The target is integration host factor subunit beta from Pseudomonas aeruginosa.

Target sequence: MTKSELIERIVTHQGQLSAKDVELAIKTMLEQMSQALATGDRIEIRGFGSFSLHYRAPRVGRNPKTGESVRLDGKFVPHFKPGKELRDRVNEPE

Starting antibody Fv, numbered sequentially along each chain: VH: QVQLQQSGPRLVRPSQTLSLTCAISGDSIRNALYVWSWIRQSPSRGLEWLGRTGSHEDGPNEYAVSVKSRITVNPDTSRNQFTLQLNSVTPEDTALYYCARVYLTPKTTFLDYWGQGTLVTVSS VL: QSALTQPASVSGSPGQSITISCTGTSSEVGYISFLTWYQQHPDKAPKVLLYYVSERASGVSSRFSGSKSGNTASLTISGLQAEDQADYHCSSLDESGLEVFGGGTKLTVL

A model of the two together, with the target as the first chain:
């Protein structure tokens, strides 16, 4: 399911907001979530899960073919941790 | 703006536990762009990195091999502070102890804000 | 032994340029690429000057510059001033990405 398909489903399941309004809301929400993560903040959505940054430090590795030292950059990685309700829901029988 | 304020005893007896606290203002211990460390300094050993908080809630803390069996660093998110516990101290643990914030980047890390330092003497 | 070796002391006269070295004990140049320099005045905490060999921290004078060659990083202070008299520490990351420090260098301004 793409963002466009999600927007279409939301428009179909409610009559209060236009497709344009739903698109703007979704875009704004994703933008605010991205900005929060980029500044080291955490996003907690009760009943769904949490988003946070994880960090991997830079290090020195070895090229297995040449034996030469290779610098490996670190990075920040956005991480989603599902909440209990979501984990249970995807494992429900039926 | 960011300030690290240290507290704790200045005299500890051999075999006891050294405990220090670092209170953070102007930033949050939960900020994922940083981790929080302890360093000590002595005339004979210079600056010595001791350990730091993990990079995320479920990540392990990291400790220097030289003290790994005796050290614990504890974040306290409710008080916006972190602590050092060093067990079974000897006179060789006498040093000036610092807490510091670790600035994390993809290319490197460095200690950008330091506490005022706490001179801890281990003596009978 | 320490992974980073610094001279115990260096000295210079006001207006001169001086260089403080930091040499890795490993033949691997990758460790020296993470080099950070700290300045520490008496009875004060260290303060970061340069990181990633040559990047100046915010508010640090351009009189402080960094370079590397082989397994040696260098801090150069140009136009030496009395207030530059301090201890200088290099640090880097080990193979696990954890901090290590050099032994420190005492700079005396004559």
């Amino acid at each position: 399911m793409t963002k466009s398909e999600l927007i279409e489903r939301i428009v179909t399941h409610q009559g209060q907001l236009s497709a344009k309004d739903v698109e703007l809301a979704i875009k704004t929400m994703l933008e605010q979530m991205s900005q929060a993560l980029a500044t080291g903040d955490r996003i907690e959505i009760r009943g769904f899960g949490s988003f946070s940054l994880h960090y991997r430090a830079p290090r020195v590795g070895r090229n297995p073919k040449t034996g030469e030292s290779v610098r490996l950059d670190g990075k920040f990685v956005p991480h989603f941790k599902p909440g209990k309700e979501l984990r249970d829901r995807v494992n429900e029988p039926e | 703006q960011v300030q690290l304020q240290q507290s704790g005893p200045r005299l500890v007896r051999p075999s006891q536990t050294l405990s220090l606290t670092c209170a953070i203002s102007g930033d949050s211990i939960r900020n994922a762009l940083y981790v929080w460390s302890w360093i000590r300094q002595s005339p004979s050993r210079g600056l010595e990195w001791l350990g730091r908080t993990g990079s995320h809630e479920d990540g392990p803390n990291e400790y220097a091999v030289s003290v790994k069996s005796r050290i614990t660093v504890n974040p306290d998110t409710s008080r916006n502070q972190f602590t050092l516990q060093l067990n079974s101290v000897t006179p060789e643990d006498t040093a000036l102890y610092y807490c510091a914030r670790v600035y994390l980047t993809p290319k490197t890390t460095f200690l950008d804000y330091w506490g005022q330092g706490t001179l801890v003497t281990v003596s009978s | 032994q320490s992974a980073l070796t610094q001279p115990a002391s260096v000295s210079g006269s006001p207006g001169q340029s001086i260089t403080i070295s930091c040499t890795g004990t490993s033949s691997e140049v990758g460790y020296i690429s993470f080099l950070t320099w700290y300045q520490q005045h008496p009875d004060k905490a260290p303060k970061v000057l340069l990181y990633y060999v040559s990047e100046r921290a915010s508010g640090v004078s351009s009189r402080f510059s960094g370079s590397k060659s082989g397994n040696t990083a260098s801090l150069t202070i140009s136009g030496l001033q009395a207030e530059d008299q301090a201890d200088y520490h290099c640090s880097s990351l080990d193979e696990s990405g954890l901090e290590v420090f050099g032994g420190g260098t005492k700079l005396t301004v004559l």

Every structure and every verdict on binding here comes from computation, not measurement.

Q: What do heavy-chain L33→F, S55→G and E57→D do to the starting design?

A: They give what is expected to be a far weaker binder, so the start remains the parent. In CDR-H1, F33 adds target L53 to its contacts. In CDR-H2, D57 keeps the salt bridge to target R42, but G55 loses serine's packing and hydrogen bond with target Y55. Heavy-chain A32 also loses its backbone hydrogen bond to target G40. No single mutation can be blamed.

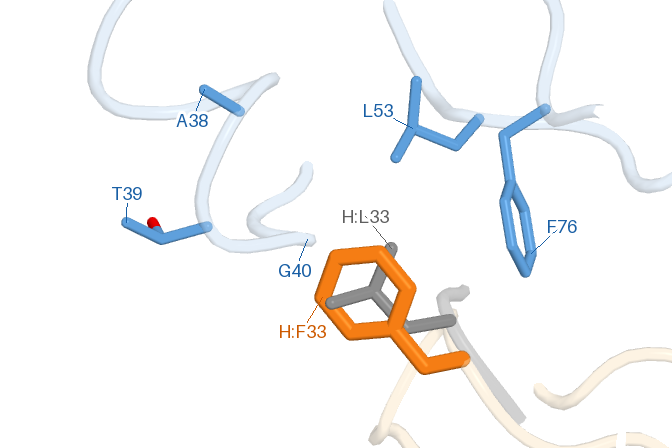
Heavy-chain L33→F, old side chain gray and new orange, with target A38, T39, G40, L53 and F76 in blue. These views use one predicted model apiece and draw its polar contacts as dashes; the description keeps to bonds found in a majority of the models.

Q: What about heavy-chain S55→M with light-chain Y31→I and Y52→I?

A: Predicted binding is about the same, and the parent stays. Heavy-chain M55 rests against target Y55 without the hydrogen bond, while the light-chain isoleucines only graze target V60 and R71, which the tyrosines contacted. These interactions look dispensable, though new salt bridges to target K81 and R62 may compensate.

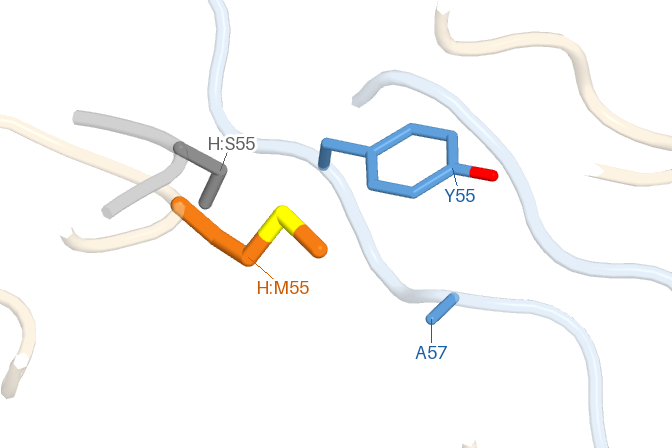
Heavy-chain S55→M beside target Y55 and A57.

Q: Suppose heavy-chain L33→F and E57→D come with light-chain I32→M?

A: This design is expected to be a stronger binder and becomes the parent. Leucine touched target T39, G40 and F76; the larger ring also reaches A38 and L53, plausibly covering that patch better. Heavy-chain D57 still pairs with target R42, and light-chain M32 makes no lasting contact. The first design shared both heavy-chain mutations, so its setback may reflect S55→G, perhaps through a looser loop, or the absence of M32.

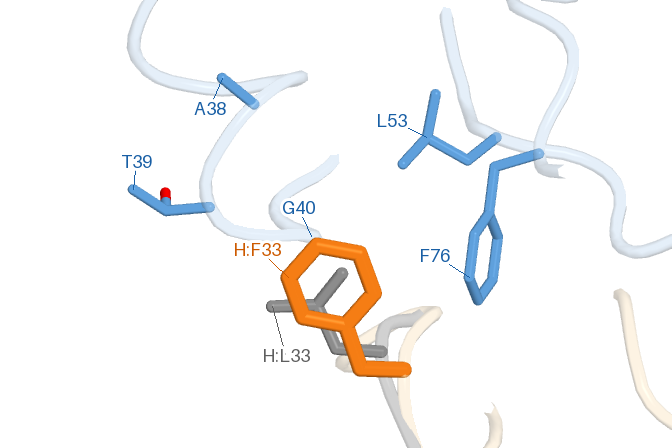
Heavy-chain L33→F among target A38, T39, G40, L53 and F76.

Q: How does this parent take heavy-chain H56→Y with light-chain S33→L and Y52→Q?

A: Expected binding hardly moves, and none is kept. Heavy-chain residue 56 trades target H54 for R42. Light-chain L33 extends beyond target R71 to V60, S69 and V70, but Q52 gives up tyrosine's hydrogen bond to R71. Gains and losses may cancel.

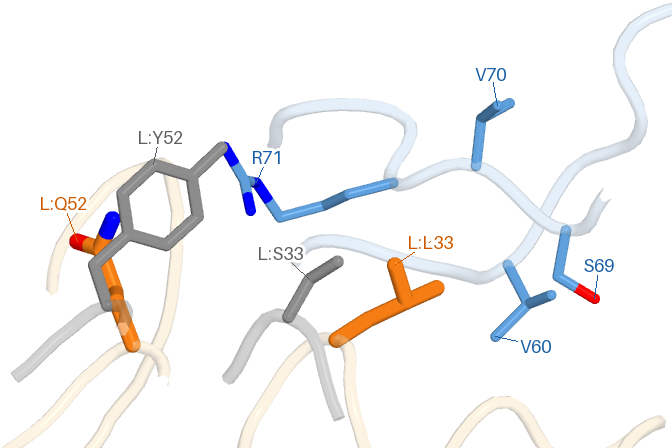
Light-chain S33→L and Y52→Q with target V60, S69, V70 and R71.

Q: And heavy-chain H56→N with light-chain F34→E and Y52→Q?

A: A far weaker binder is expected, so the parent stands. In CDR-L1, F34 lay against target P58, R59, V60 and R71. Glutamate gains a salt bridge to R71 but loses R59 and V60, suggesting that charge poorly replaces the ring's broad surface. Light-chain Q52 loses contact, heavy-chain N56 turns to target S52 and L53, and the antibody shifts, breaking the bond between heavy-chain A32 and target G40.

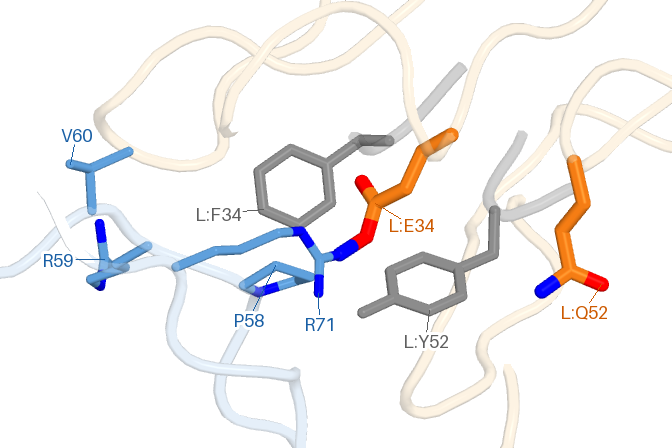
Light-chain F34→E and Y52→Q with target P58, R59, V60 and R71.

Q: What follows from heavy-chain A32→G and T109→S plus light-chain F34→W?

A: The design is expected to be a much weaker binder and is dropped. It cannot be placed reliably on the target, so only the old contacts offer clues. Heavy-chain A32, against target G40 and L53, and T109, against target Y55, each lose a methyl group, while tryptophan may crowd the surface around target P58.

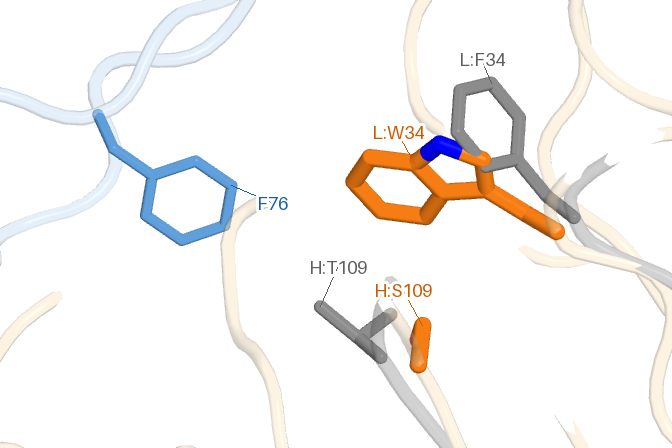
Light-chain F34→W and heavy-chain T109→S with target F76, the parent overlaid on the new pose.

Q: Where do heavy-chain H56→N, D57→E and T109→Y lead?

A: They lead to far weaker predicted binding, and the parent is retained. N56 moves from target H54 to R42, while E57 loses its salt bridge there. In CDR-H3, Y109 only brushes target Y55, where threonine fitted, so the ring may be too bulky. The antibody shifts, and CDR-H1 loses its hydrogen bonds to target T39 and G40.

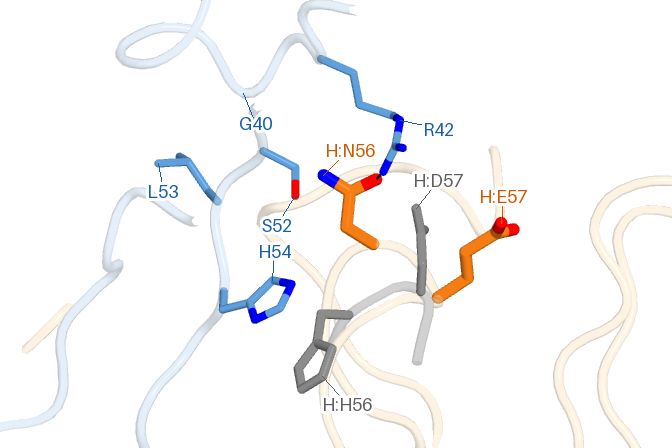
Heavy-chain H56→N and D57→E near target R42, S52, L53 and H54.

Q: What happens with heavy-chain N31→Q and S55→T plus light-chain G30→T?

A: This is expected to be a far weaker binder and is set aside. Heavy-chain N31 hydrogen-bonded to the backbone of target T39 and touched G40; the longer glutamine does neither. Heavy-chain T55 bonds to the backbone of target L53, and light-chain T30 stays peripheral. Once more, the backbone bond from heavy-chain A32 to target G40 disappears, suggesting that the seating of CDR-H1 matters.

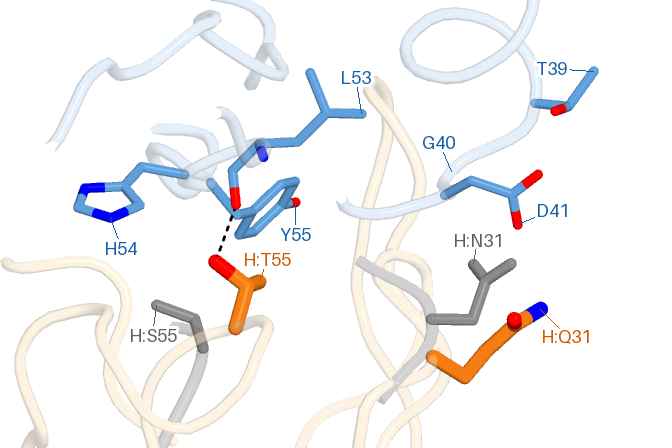
Heavy-chain S55→T and N31→Q with target T39, G40, L53 and Y55.

Q: How do heavy-chain Y103→K and light-chain S33→D fare?

A: A slightly stronger binder is expected, and both are carried forward. Light-chain S33 already touched target R71, and aspartate adds a salt bridge to that positive side chain. Heavy-chain residue 103 has no stable contact either way, though neighboring L104 regains target F76. The charge pair is a plausible cause, but it is not tested alone.

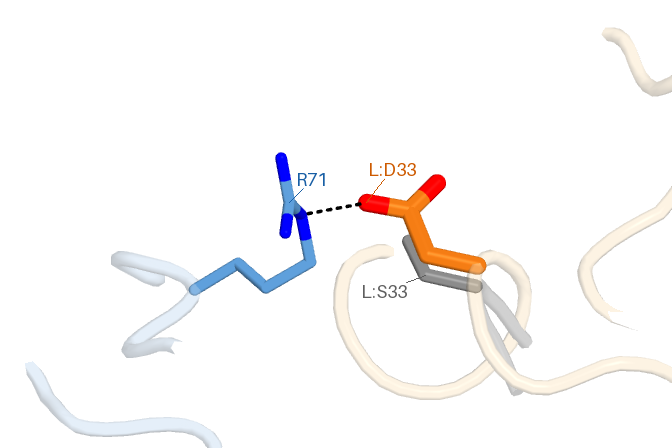
Light-chain S33→D beside target R71.

Q: What if heavy-chain F33→L and D57→E accompany light-chain D33→T?

A: The result is expected to be a weaker binder, leaving the parent in place. Leucine gives up target A38 and L53. Heavy-chain E57 still pairs with target R42 but approaches the like charge of E44, and neutral threonine cannot keep the salt bridge to target R71. Each could contribute.

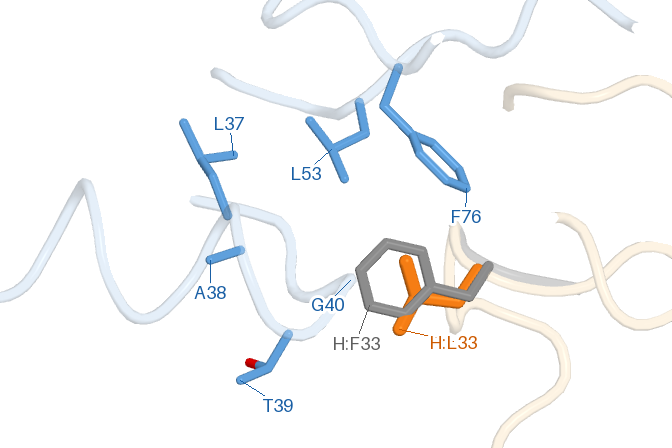
Heavy-chain F33→L with target A38, T39, G40, L53 and F76.

Q: What comes of heavy-chain L104→F, P106→Y and K107→Y, all in CDR-H3?

A: Predicted binding is far weaker, and the mutations are discarded. In the parent, L104 nestles against target Y55 and F76, P106 makes a backbone hydrogen bond with target G74, and K107 skims target P58 and D73. Three aromatic rings may overfill or reshape the loop, but no trustworthy complex emerges to show it.

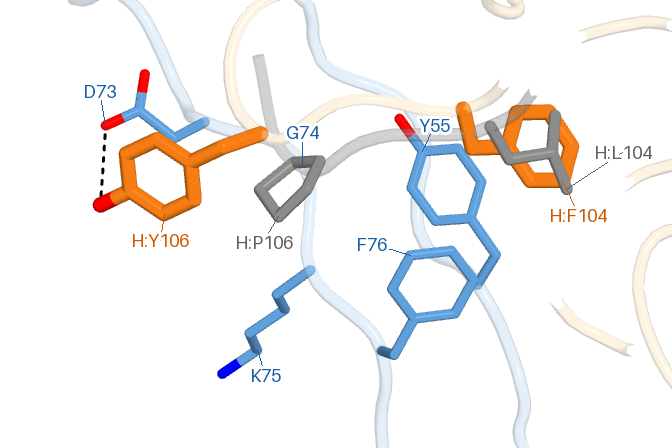
Heavy-chain P106→Y and L104→F with target Y55, D73, G74 and F76.

Q: How about heavy-chain H56→N, D57→E and T109→S?

A: This design is expected to bind about as well as the parent, which stays. N56 keeps target H54 and bonds to the backbone of Y55, E57 holds target R42, and S109 lets go of target Y55. The same two CDR-H2 mutations fared far worse alongside T109→Y, which points toward tyrosine's bulk, although the parents differ.

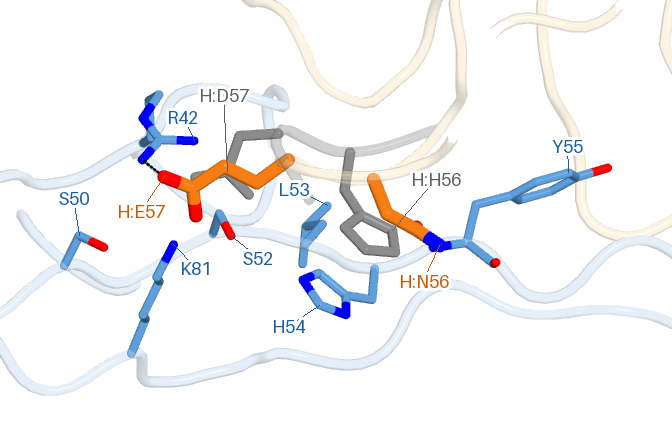
Heavy-chain D57→E and H56→N with target R42, H54, Y55 and K81.

Q: What do two tyrosines, heavy-chain N31→Y and H56→Y, bring?

A: A weaker binder is expected, and neither is kept. Residue 31 moves from target G40 to D41. Y56 leaves target H54 to hydrogen-bond with R42 and E44, while heavy-chain D57 loses its salt bridge to R42. H56→Y was tolerated in another combination, so it need not be harmful alone.

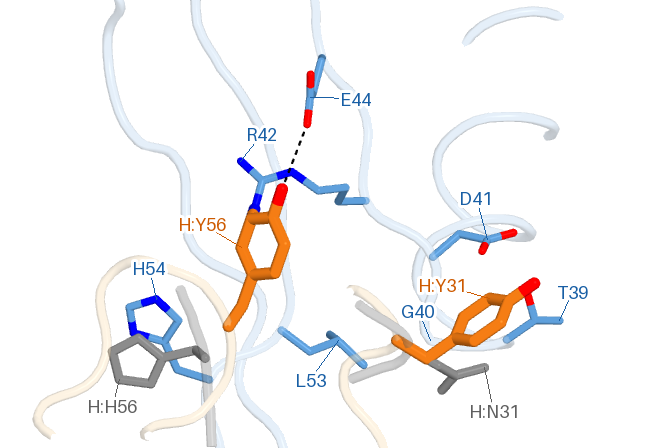
Heavy-chain H56→Y and N31→Y with target G40, D41, R42, E44 and H54.

Q: And heavy-chain D58→Y, L104→W and K107→F?

A: The design is expected to be a much weaker binder, so the parent holds. Its placement is too uncertain to read new contacts. Tyrosine removes the charge that paired with target K81, and tryptophan may not fit where leucine met target Y55 and F76. Aromatics at heavy-chain 104 and 107 again accompany a large loss.

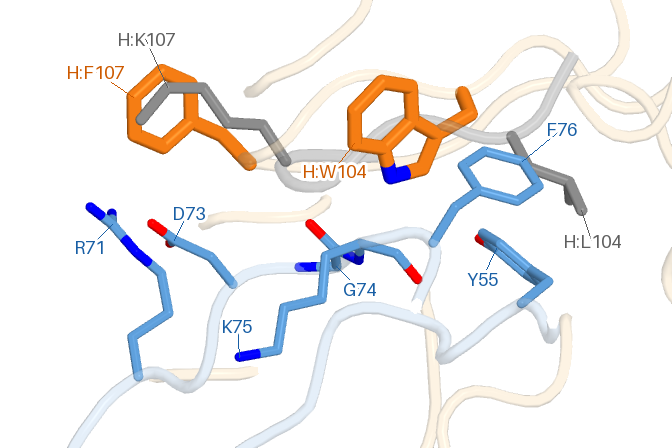
Heavy-chain L104→W and K107→F with target Y55, R71, D73 and F76.

Q: What is the effect of light-chain V29→I, L35→V and G97→N?

A: Together they give what is expected to be a stronger binder, the new parent. None of these CDR-L1 and CDR-L3 positions steadily touches the target before or after, so direct contacts do not explain the gain. They may reshape the loops: light-chain M32 now reaches target R59 and V60, while F34 releases V60 and R71, and D33 no longer rests on R71. Heavy-chain N31 regains its bond to target T39.

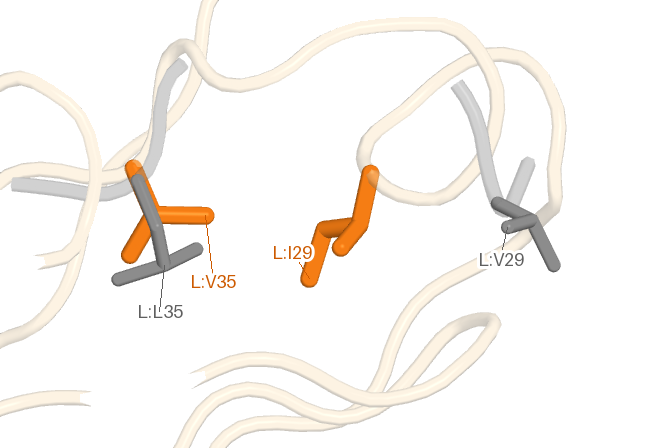
Light-chain V29→I and L35→V, the parent overlaid on the new pose, with no target residue near enough to draw.

Q: What if heavy-chain F33→L and D57→E come with heavy-chain P106→K?

A: Expected binding is essentially unchanged, and the parent remains. Leucine again loses target A38 and L53, but E57 pairs with both target R42 and K81. K106 preserves the backbone bond to target G74 and adds packing there. These gains may offset the smaller side chain at 33, so phenylalanine does not appear essential.

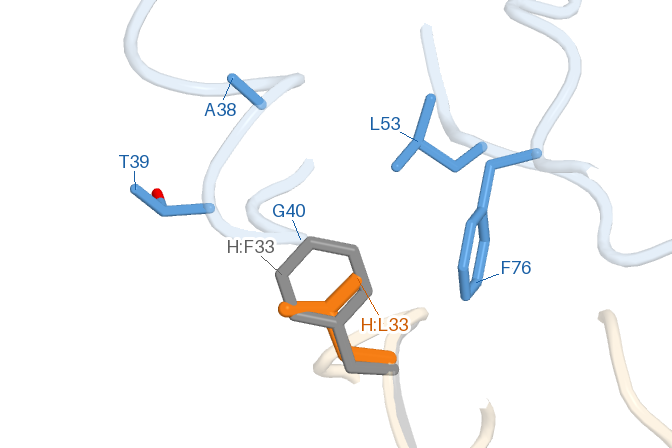
Heavy-chain F33→L beside target A38, T39, G40, L53 and F76.

The best design carries heavy-chain L33→F, E57→D and Y103→K with light-chain V29→I, I32→M, S33→D, L35→V and G97→N. It is expected to be a far stronger binder than the start.

Its sequence: VH: QVQLQQSGPRLVRPSQTLSLTCAISGDSIRNAFYVWSWIRQSPSRGLEWLGRTGSHDDGPNEYAVSVKSRITVNPDTSRNQFTLQLNSVTPEDTALYYCARVKLTPKTTFLDYWGQGTLVTVSS VL: QSALTQPASVSGSPGQSITISCTGTSSEIGYMDFVTWYQQHPDKAPKVLLYYVSERASGVSSRFSGSKSGNTASLTISGLQAEDQADYHCSSLDESNLEVFGGGTKLTVL

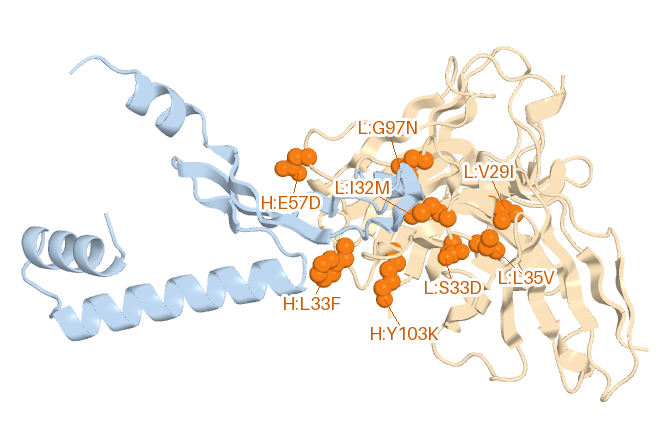
The final complex, target pale blue and binder pale orange, with side chains that differ from the start as orange spheres.

For this target, the predictions favor a closely seated CDR-H1: heavy-chain N31 and small A32 bonding to the backbone of target T39 and G40, and a hydrophobic residue at 33, where phenylalanine reaches further than leucine. They favor acidic heavy-chain residues 57 and 58 facing target R42 and K81. In CDR-H3, they favor moderately sized L104 and T109 against target Y55, with the backbone of residue 106 meeting target G74.

On the light chain, they favor nonpolar M32 and F34 over target P58 to V60. An acid near target R71 may help slightly, though that salt bridge is not among the final contacts. Loop residues that do not touch the target also deserve attention.

The predictions disfavor combinations that load CDR-H3 with aromatics, replace light-chain F34, or pull heavy-chain A32 away from target G40. Because every design changes several residues, these preferences remain inferences.